The binder covered a surface of the hydrogenase 3 maturation endopeptidase HyCI, from Synergistota, made largely of loops, with hydrophobic side chains on one side, polar ones in the middle and a short helix beyond. It was a 65-residue minibinder with two helices.

Target sequence: MRHTVLWCVGNPLLQDDGAGPALFTILEGAAPEQLRVVNCETTPENFIAPLTRAIRNDSVHLLIVDAAEMGLPGGAVRRMRLDEFAGVAFGTHGIPLPMLLAPLLQELEVTVLGIQPARRGFGDSLSPEVSLAVDTLAPLLLEGRWNEVKAYQENCSPR

Starting binder: MIEKIRKRFKAFAKAFRKELLKLLQEFGDAGDEEKIEKVFRLDRVFEKFKFEFLEELEEEEEEEE

The structures were computed, as was every verdict on whether a change helped or hurt binding; nothing was measured. Each design was compared with the parent sequence, meaning the best one up to that point.

## Design 1: E47Q

The binder's E47, in helix 2, hydrogen-bonded to the target's T42 and T43 but lay near the like charge of its E41. Predicted binding fell after a change of E to Q at position 47. The glutamine only grazed E41 and T43, the binder's K10 and K50 lost their salt bridges, and its F51 left the target's P50. Losing the hydrogen bonds probably outweighed any relief from repulsion.

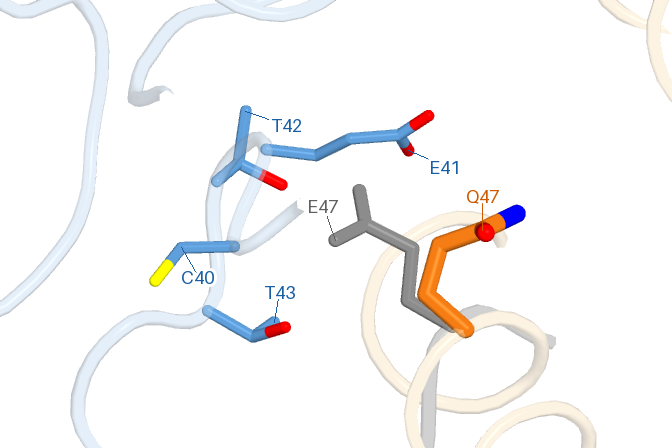
E47Q beside target C40, E41, T42 and T43, with the old side chain gray, the new one orange and target residues blue. These views use one predicted model apiece and draw its polar contacts as dashes; the description keeps to bonds found in a majority of the models.

## Design 2: G31K

Next came G to K at position 31, a binder loop site with no lasting target contact. The computed verdict was that binding deteriorated. The lysine found no partner either, yet the binder's E47 lost hold of the target's T42. The loop may have needed glycine's flexibility to set the helices in place.

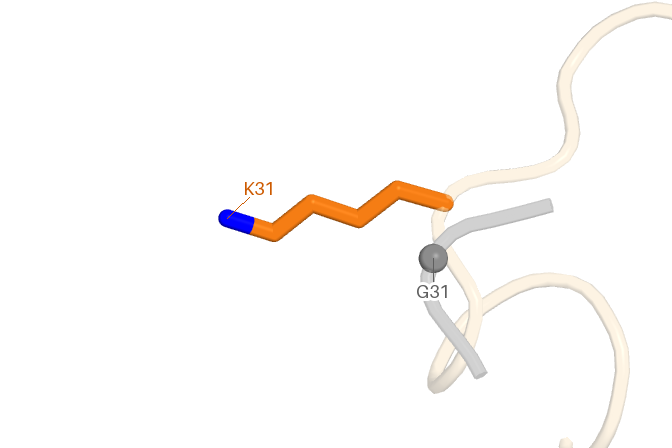
G31K, with no target residue near enough to draw.

## Design 3: E47L

The binder's hydrogen bonds to the target's threonines were at stake again with E to L at position 47. This was a major setback for predicted binding, and no reliable binding arrangement emerged. Leucine's side chain cannot hydrogen-bond, which likely made it a poor match for this polar patch.

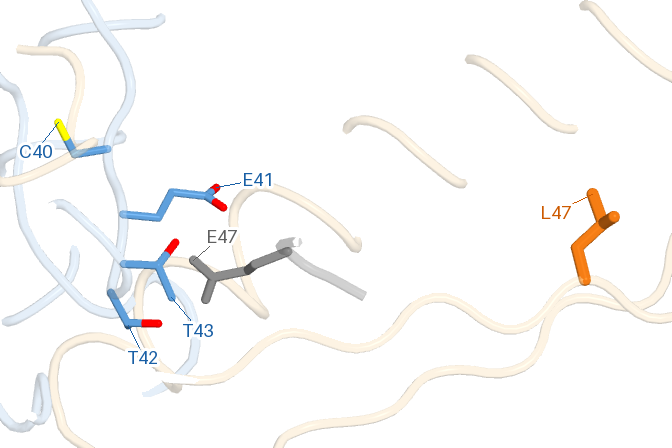
E47L laid onto the parent's pose, near target C40, E41, T42 and T43.

## Design 4: K38Q

With K to Q at position 38, a helix 2 site that made no steady target contact, the binder was expected to bind more avidly. The glutamine made none either, so the contacts did not explain the gain. Q38 entered the parent sequence.

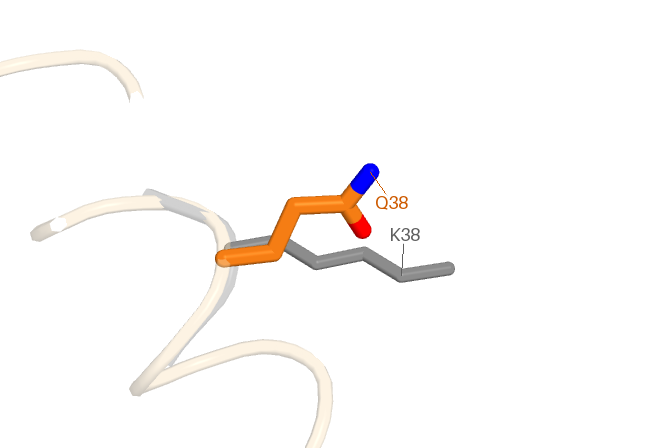
K38Q, with no target residue within drawing range.

## Design 5: K48R

The binder's K48, in helix 2, just brushed the target's N46. Modelled binding improved after K to R at position 48, and the change was kept. The arginine hydrogen-bonded to N46, plausibly because its longer side chain and broad guanidinium group reached the amide more easily.

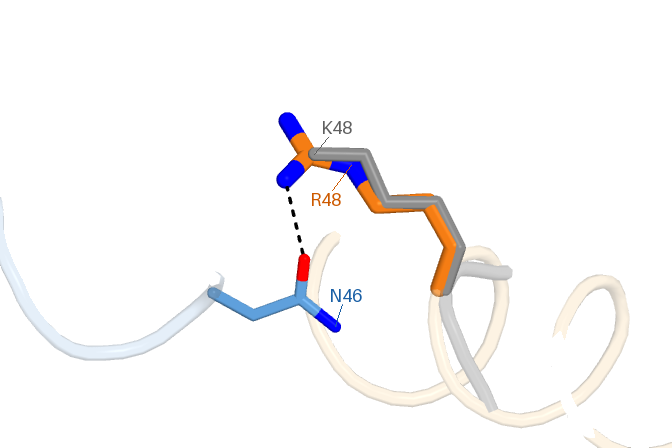
K48R beside target N46.

## Design 6: I36K, R44S and F51N

Helix 2 took I to K at position 36, R to S at position 44 and F to N at position 51. The old residues had rested against the target's F122, its T43, and its N46, F47 and P50, respectively. The prediction was that binding deteriorated sharply, with no dependable model of the complex. Stripping packing surface all along the helix was the likely cause, though no single change could be blamed.

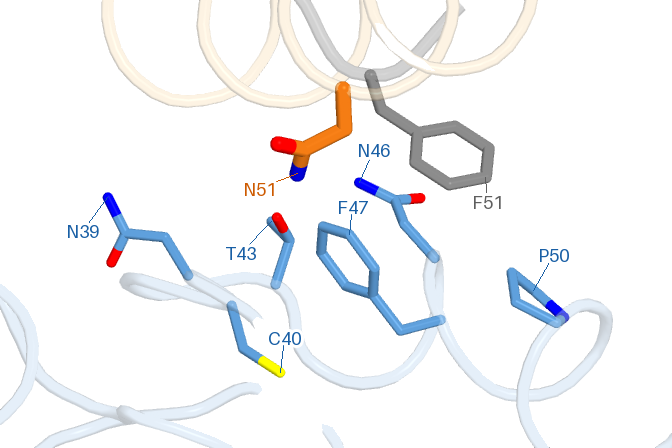
F51N laid onto the parent's pose, among target N39, C40, T43, N46, F47 and P50.

## Design 7: E47Q in a new background

In the parent sequence, now carrying Q38 and R48, E47 hydrogen-bonded to the side chains and backbone of the target's T42 and T43. Introduced here, E to Q at position 47 was a setback for computed binding. Q47 only skimmed the target's E41, T43 and N46, while the binder's L21 and F40 came away from the target's L13. Again the missing hydrogen bonds seemed responsible.

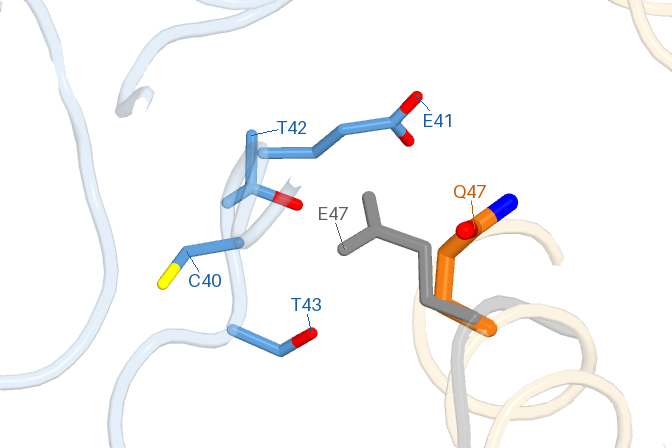
E47Q near target C40, E41, T42 and T43.

## Design 8: Q25Y

The binder's Q25, in helix 1, made only glancing contact with the target's F122. With Q to Y at position 25, the model suggested tighter binding, and Y25 was carried forward. The tyrosine packed against F122, and the binder's E47 settled against the target's E41. An aromatic ring presumably covered the phenylalanine better than an amide could.

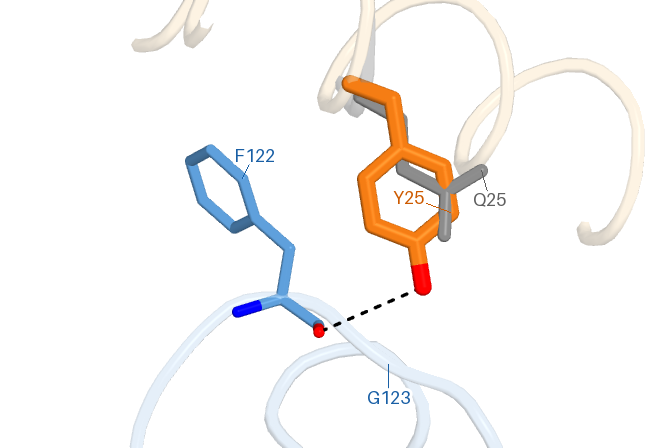
Q25Y beside target F122 and G123.

## Design 9: Y25F

Changing Y to F at position 25 removed the hydroxyl from the ring lying against the target's F122. Predicted binding was reduced, so tyrosine stayed. The phenylalanine still met F122, and the binder's D43 gained contact with the target's L13. The hydroxyl apparently contributed something, perhaps a polar interaction, that these packing contacts did not reveal.

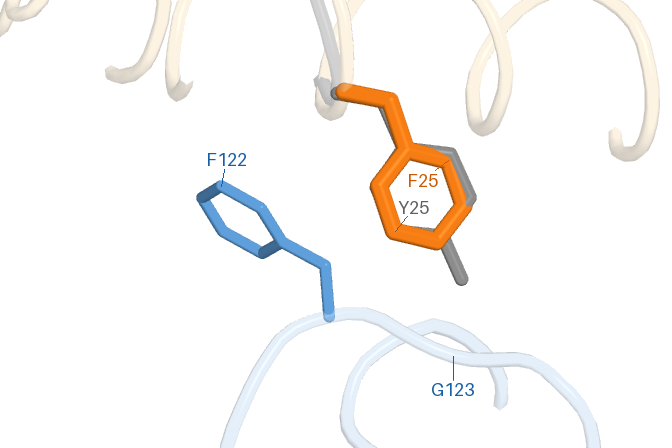
Y25F beside target F122 and G123.

## Design 10: K4E, R17K and E47Q

This design combined K to E at position 4, R to K at position 17 and E to Q at position 47. In helix 1, K4 had no steady partner, while R17 touched the target's P12 and L13 and formed a salt bridge with its E41. E47 held the threonines. The computed result was that binding improved, and all three changes joined the parent sequence.

E4 remained free of the target, and K17 kept L13 and the salt bridge but left P12. The binder's L20 gained contact with L13 as its L21 and F40 lost it. This time Q47 preserved the hydrogen bonds to T42 and T43, without a negative charge beside E41. That may explain the gain, but glutamine alone had lost twice in earlier backgrounds, and the credit could not be divided.

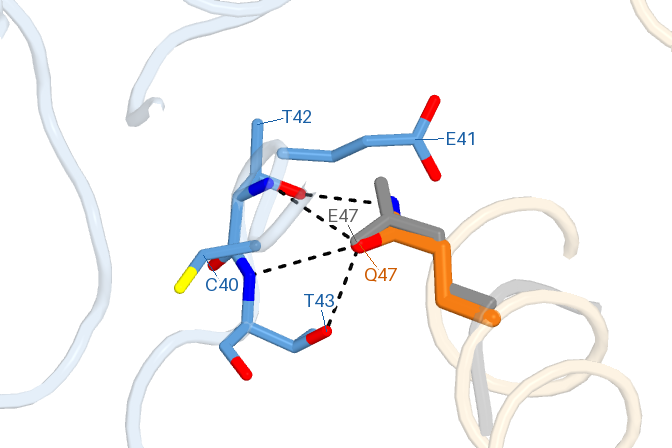
E47Q, one of this design's changes, beside target C40, E41, T42 and T43.

## Design 11: L20P

The binder's L20 now lay against the target's L13. Introducing L to P at position 20 was a severe setback for modelled binding, leaving no trustworthy pose. Proline lacks the backbone NH that a helix needs, so it probably distorted helix 1 besides removing a hydrophobic contact.

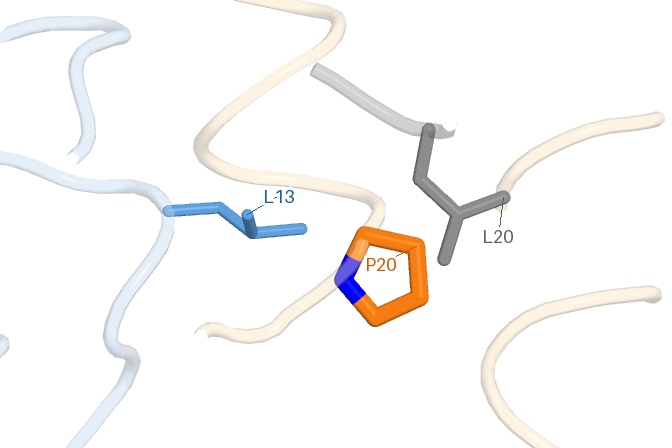
L20P laid onto the parent's pose, beside target L13.

## Design 12: L24Y

The binder's L24, in helix 1, touched both L13 and F122 of the target. With L to Y at position 24, the binder was expected to bind far less avidly, and it could not be placed with confidence. Tyrosine was probably too bulky and polar for this snug hydrophobic site.

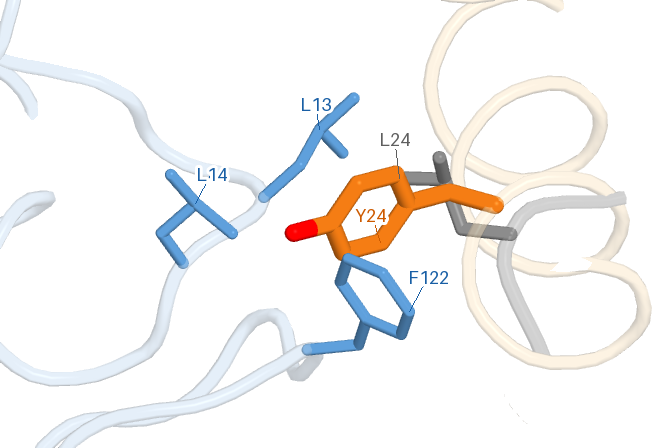
L24Y laid onto the parent's pose, near target L13, L14 and F122.

## Design 13: G28I

The binder's G28, in helix 1, scarcely reached the target's F122. Predicted binding dropped steeply after G to I at position 28, and the binder's placement became uncertain. There may have been no room for a branched side chain, or the backbone may have needed glycine there.

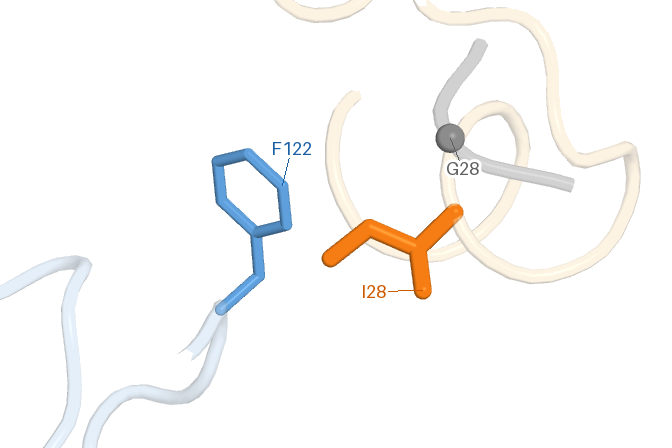
G28I beside target F122.

## Design 14: F40V

Changing F to V at position 40 replaced a helix 2 ring that packed against the target's L14 and F122. The prediction was that binding deteriorated greatly, with no convincing complex. Valine was likely too short to span those residues, and it is also a weaker helix former.

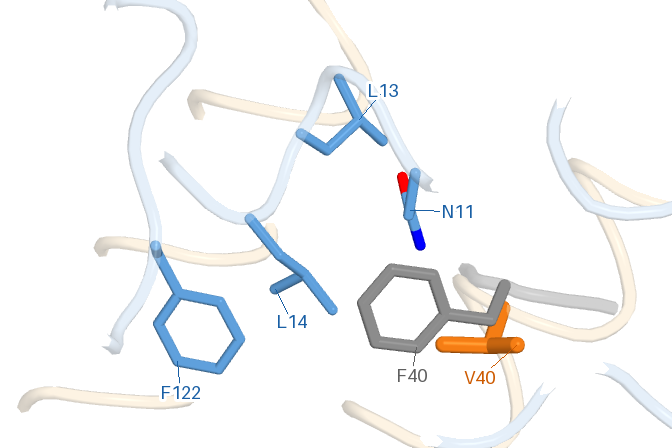
F40V near target N11, L13, L14 and F122.

## Design 15: K10E, L21N and I36V

Here the changes were K to E at position 10, L to N at position 21 and I to V at position 36. K10 had paired with the target's E28, L21 had covered its F122, G123 and D124, and I36 had touched F122. Together they were a large setback for computed binding, and no pose was credible. Charge repulsion and thinner packing around F122 could both have contributed.

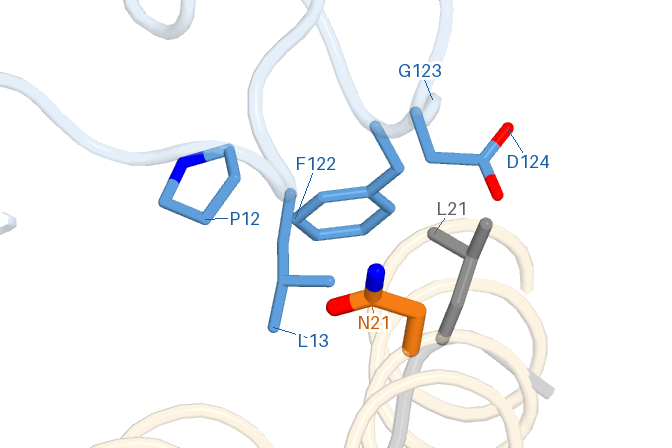
L21N laid onto the parent's pose, near target P12, L13, F122, G123 and D124.

## Design 16: K17N

The binder's K17 leaned on the target's L13 and paired with its E41. With K to N at position 17, much weaker binding was predicted. The asparagine kept L13 but lost the salt bridge. The binder's Q47 gained a hydrogen bond to E41 while giving up those to T42 and the T43 backbone. A long cation at position 17, whether arginine or lysine, seemed important for satisfying E41.

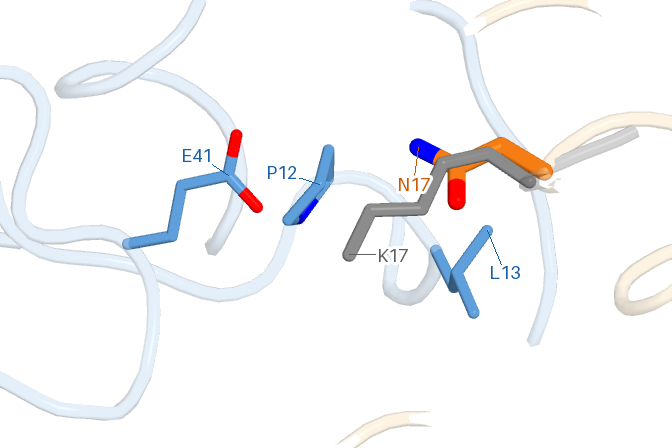
K17N near target P12, L13 and E41.

## Design 17: L24A

Changing L to A at position 24 shortened the binder side chain touching the target's L13 and F122. Modelled binding was greatly reduced, with no well-defined pose. Alanine probably left a gap; taken with the tyrosine result, this suggested a site closely matched to leucine's size.

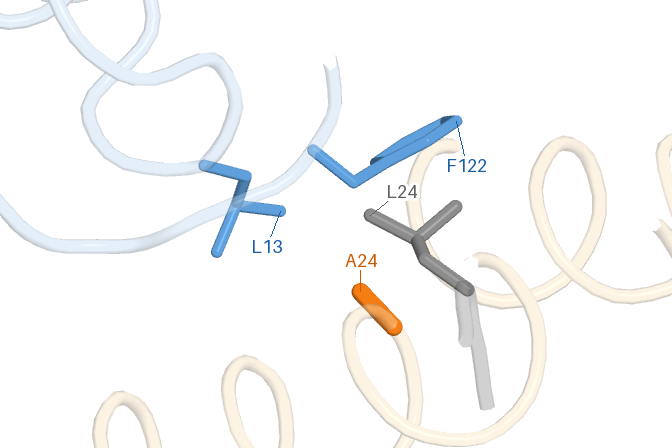
L24A beside target L13 and F122.

## Design 18: F40M, R44Q and F51Y

Helix 2 received F to M at position 40, R to Q at position 44 and F to Y at position 51. On the target, F40 had touched L14 and F122, R44 had touched T43, and F51 had met N46, F47 and P50. The computed verdict was that binding deteriorated sharply.

Q44 and Y51 kept those partners, but M40 reached only L14. The binder's D43 came near the like-charged target E41, its L20 left L13, and its Y25 and Q47 lost hydrogen bonds to the backbone of F122 and T43, respectively. Losing the ring at position 40 would fit the valine result, but that change was not isolated.

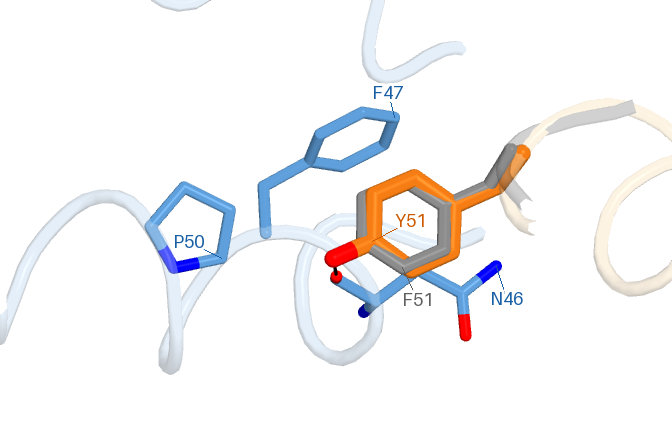
F51Y beside target N46, F47 and P50.

## Design 19: E65Q

The binder's C-terminal E65 had no persistent target contact. Introducing E to Q at position 65 was roughly neutral for predicted binding, and the change was not kept. The glutamine also stayed clear of the target, so charge there probably mattered little.

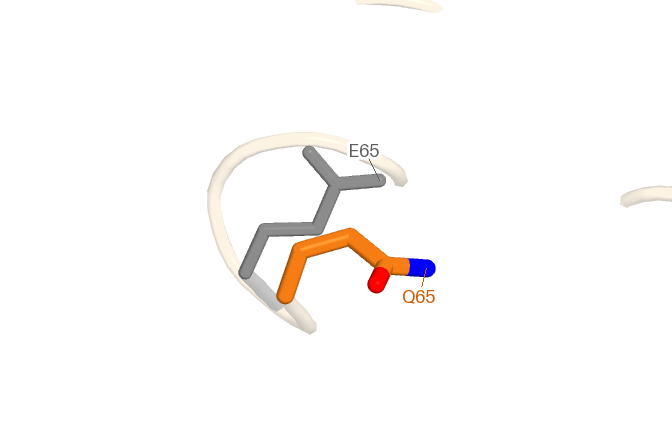
E65Q, with no target residue close enough to show.

## What this target wants

The best design overall was design 10, which carried K4E, R17K, Q25Y, K38Q, E47Q and K48R and was predicted to bind far better than the starting binder.

Final binder: MIEEIRKRFKAFAKAFKKELLKLLYEFGDAGDEEKIEQVFRLDRVFQRFKFEFLEELEEEEEEEE

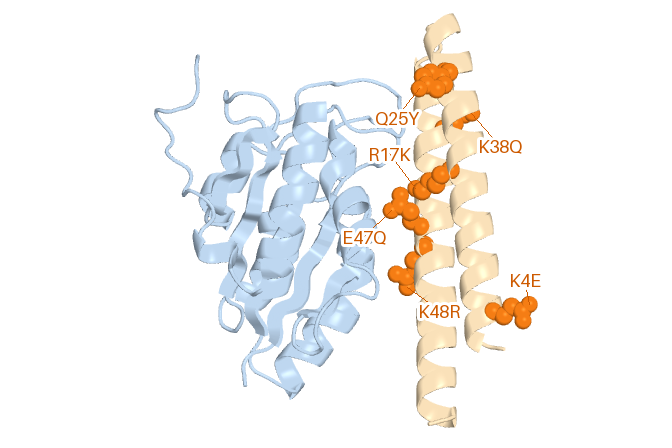
The final complex, with the target pale blue, the binder pale orange and the side chains that differ from the start as orange spheres.

The predictions favored close hydrophobic packing around the target's L13, L14 and F122, supplied by the binder's L20, L21, L24, I36 and F40. Position 24 preferred leucine to a larger or smaller residue, and position 40 preferred its ring. Tyrosine suited position 25, where in the final model it both packed against F122 and hydrogen-bonded to its backbone.

At the target's E41, T42 and T43, the predictions favored a long positive side chain at binder position 17 and a hydrogen-bonding one at position 47. Glutamine served there only alongside K4E and R17K. Arginine at position 48 reached the target's N46, and the binder's F51 covered N46, F47 and P50, though it was never changed alone. The binder's K10, K18, K50, E55 and E58 complemented the charges of the target's E28, D124, E41, R53 and R36, respectively, but were not tested individually.

The models argued against proline within helix 1, large replacements for the glycines at positions 28 and 31, and any change that pulled position 47 away from the target's threonines.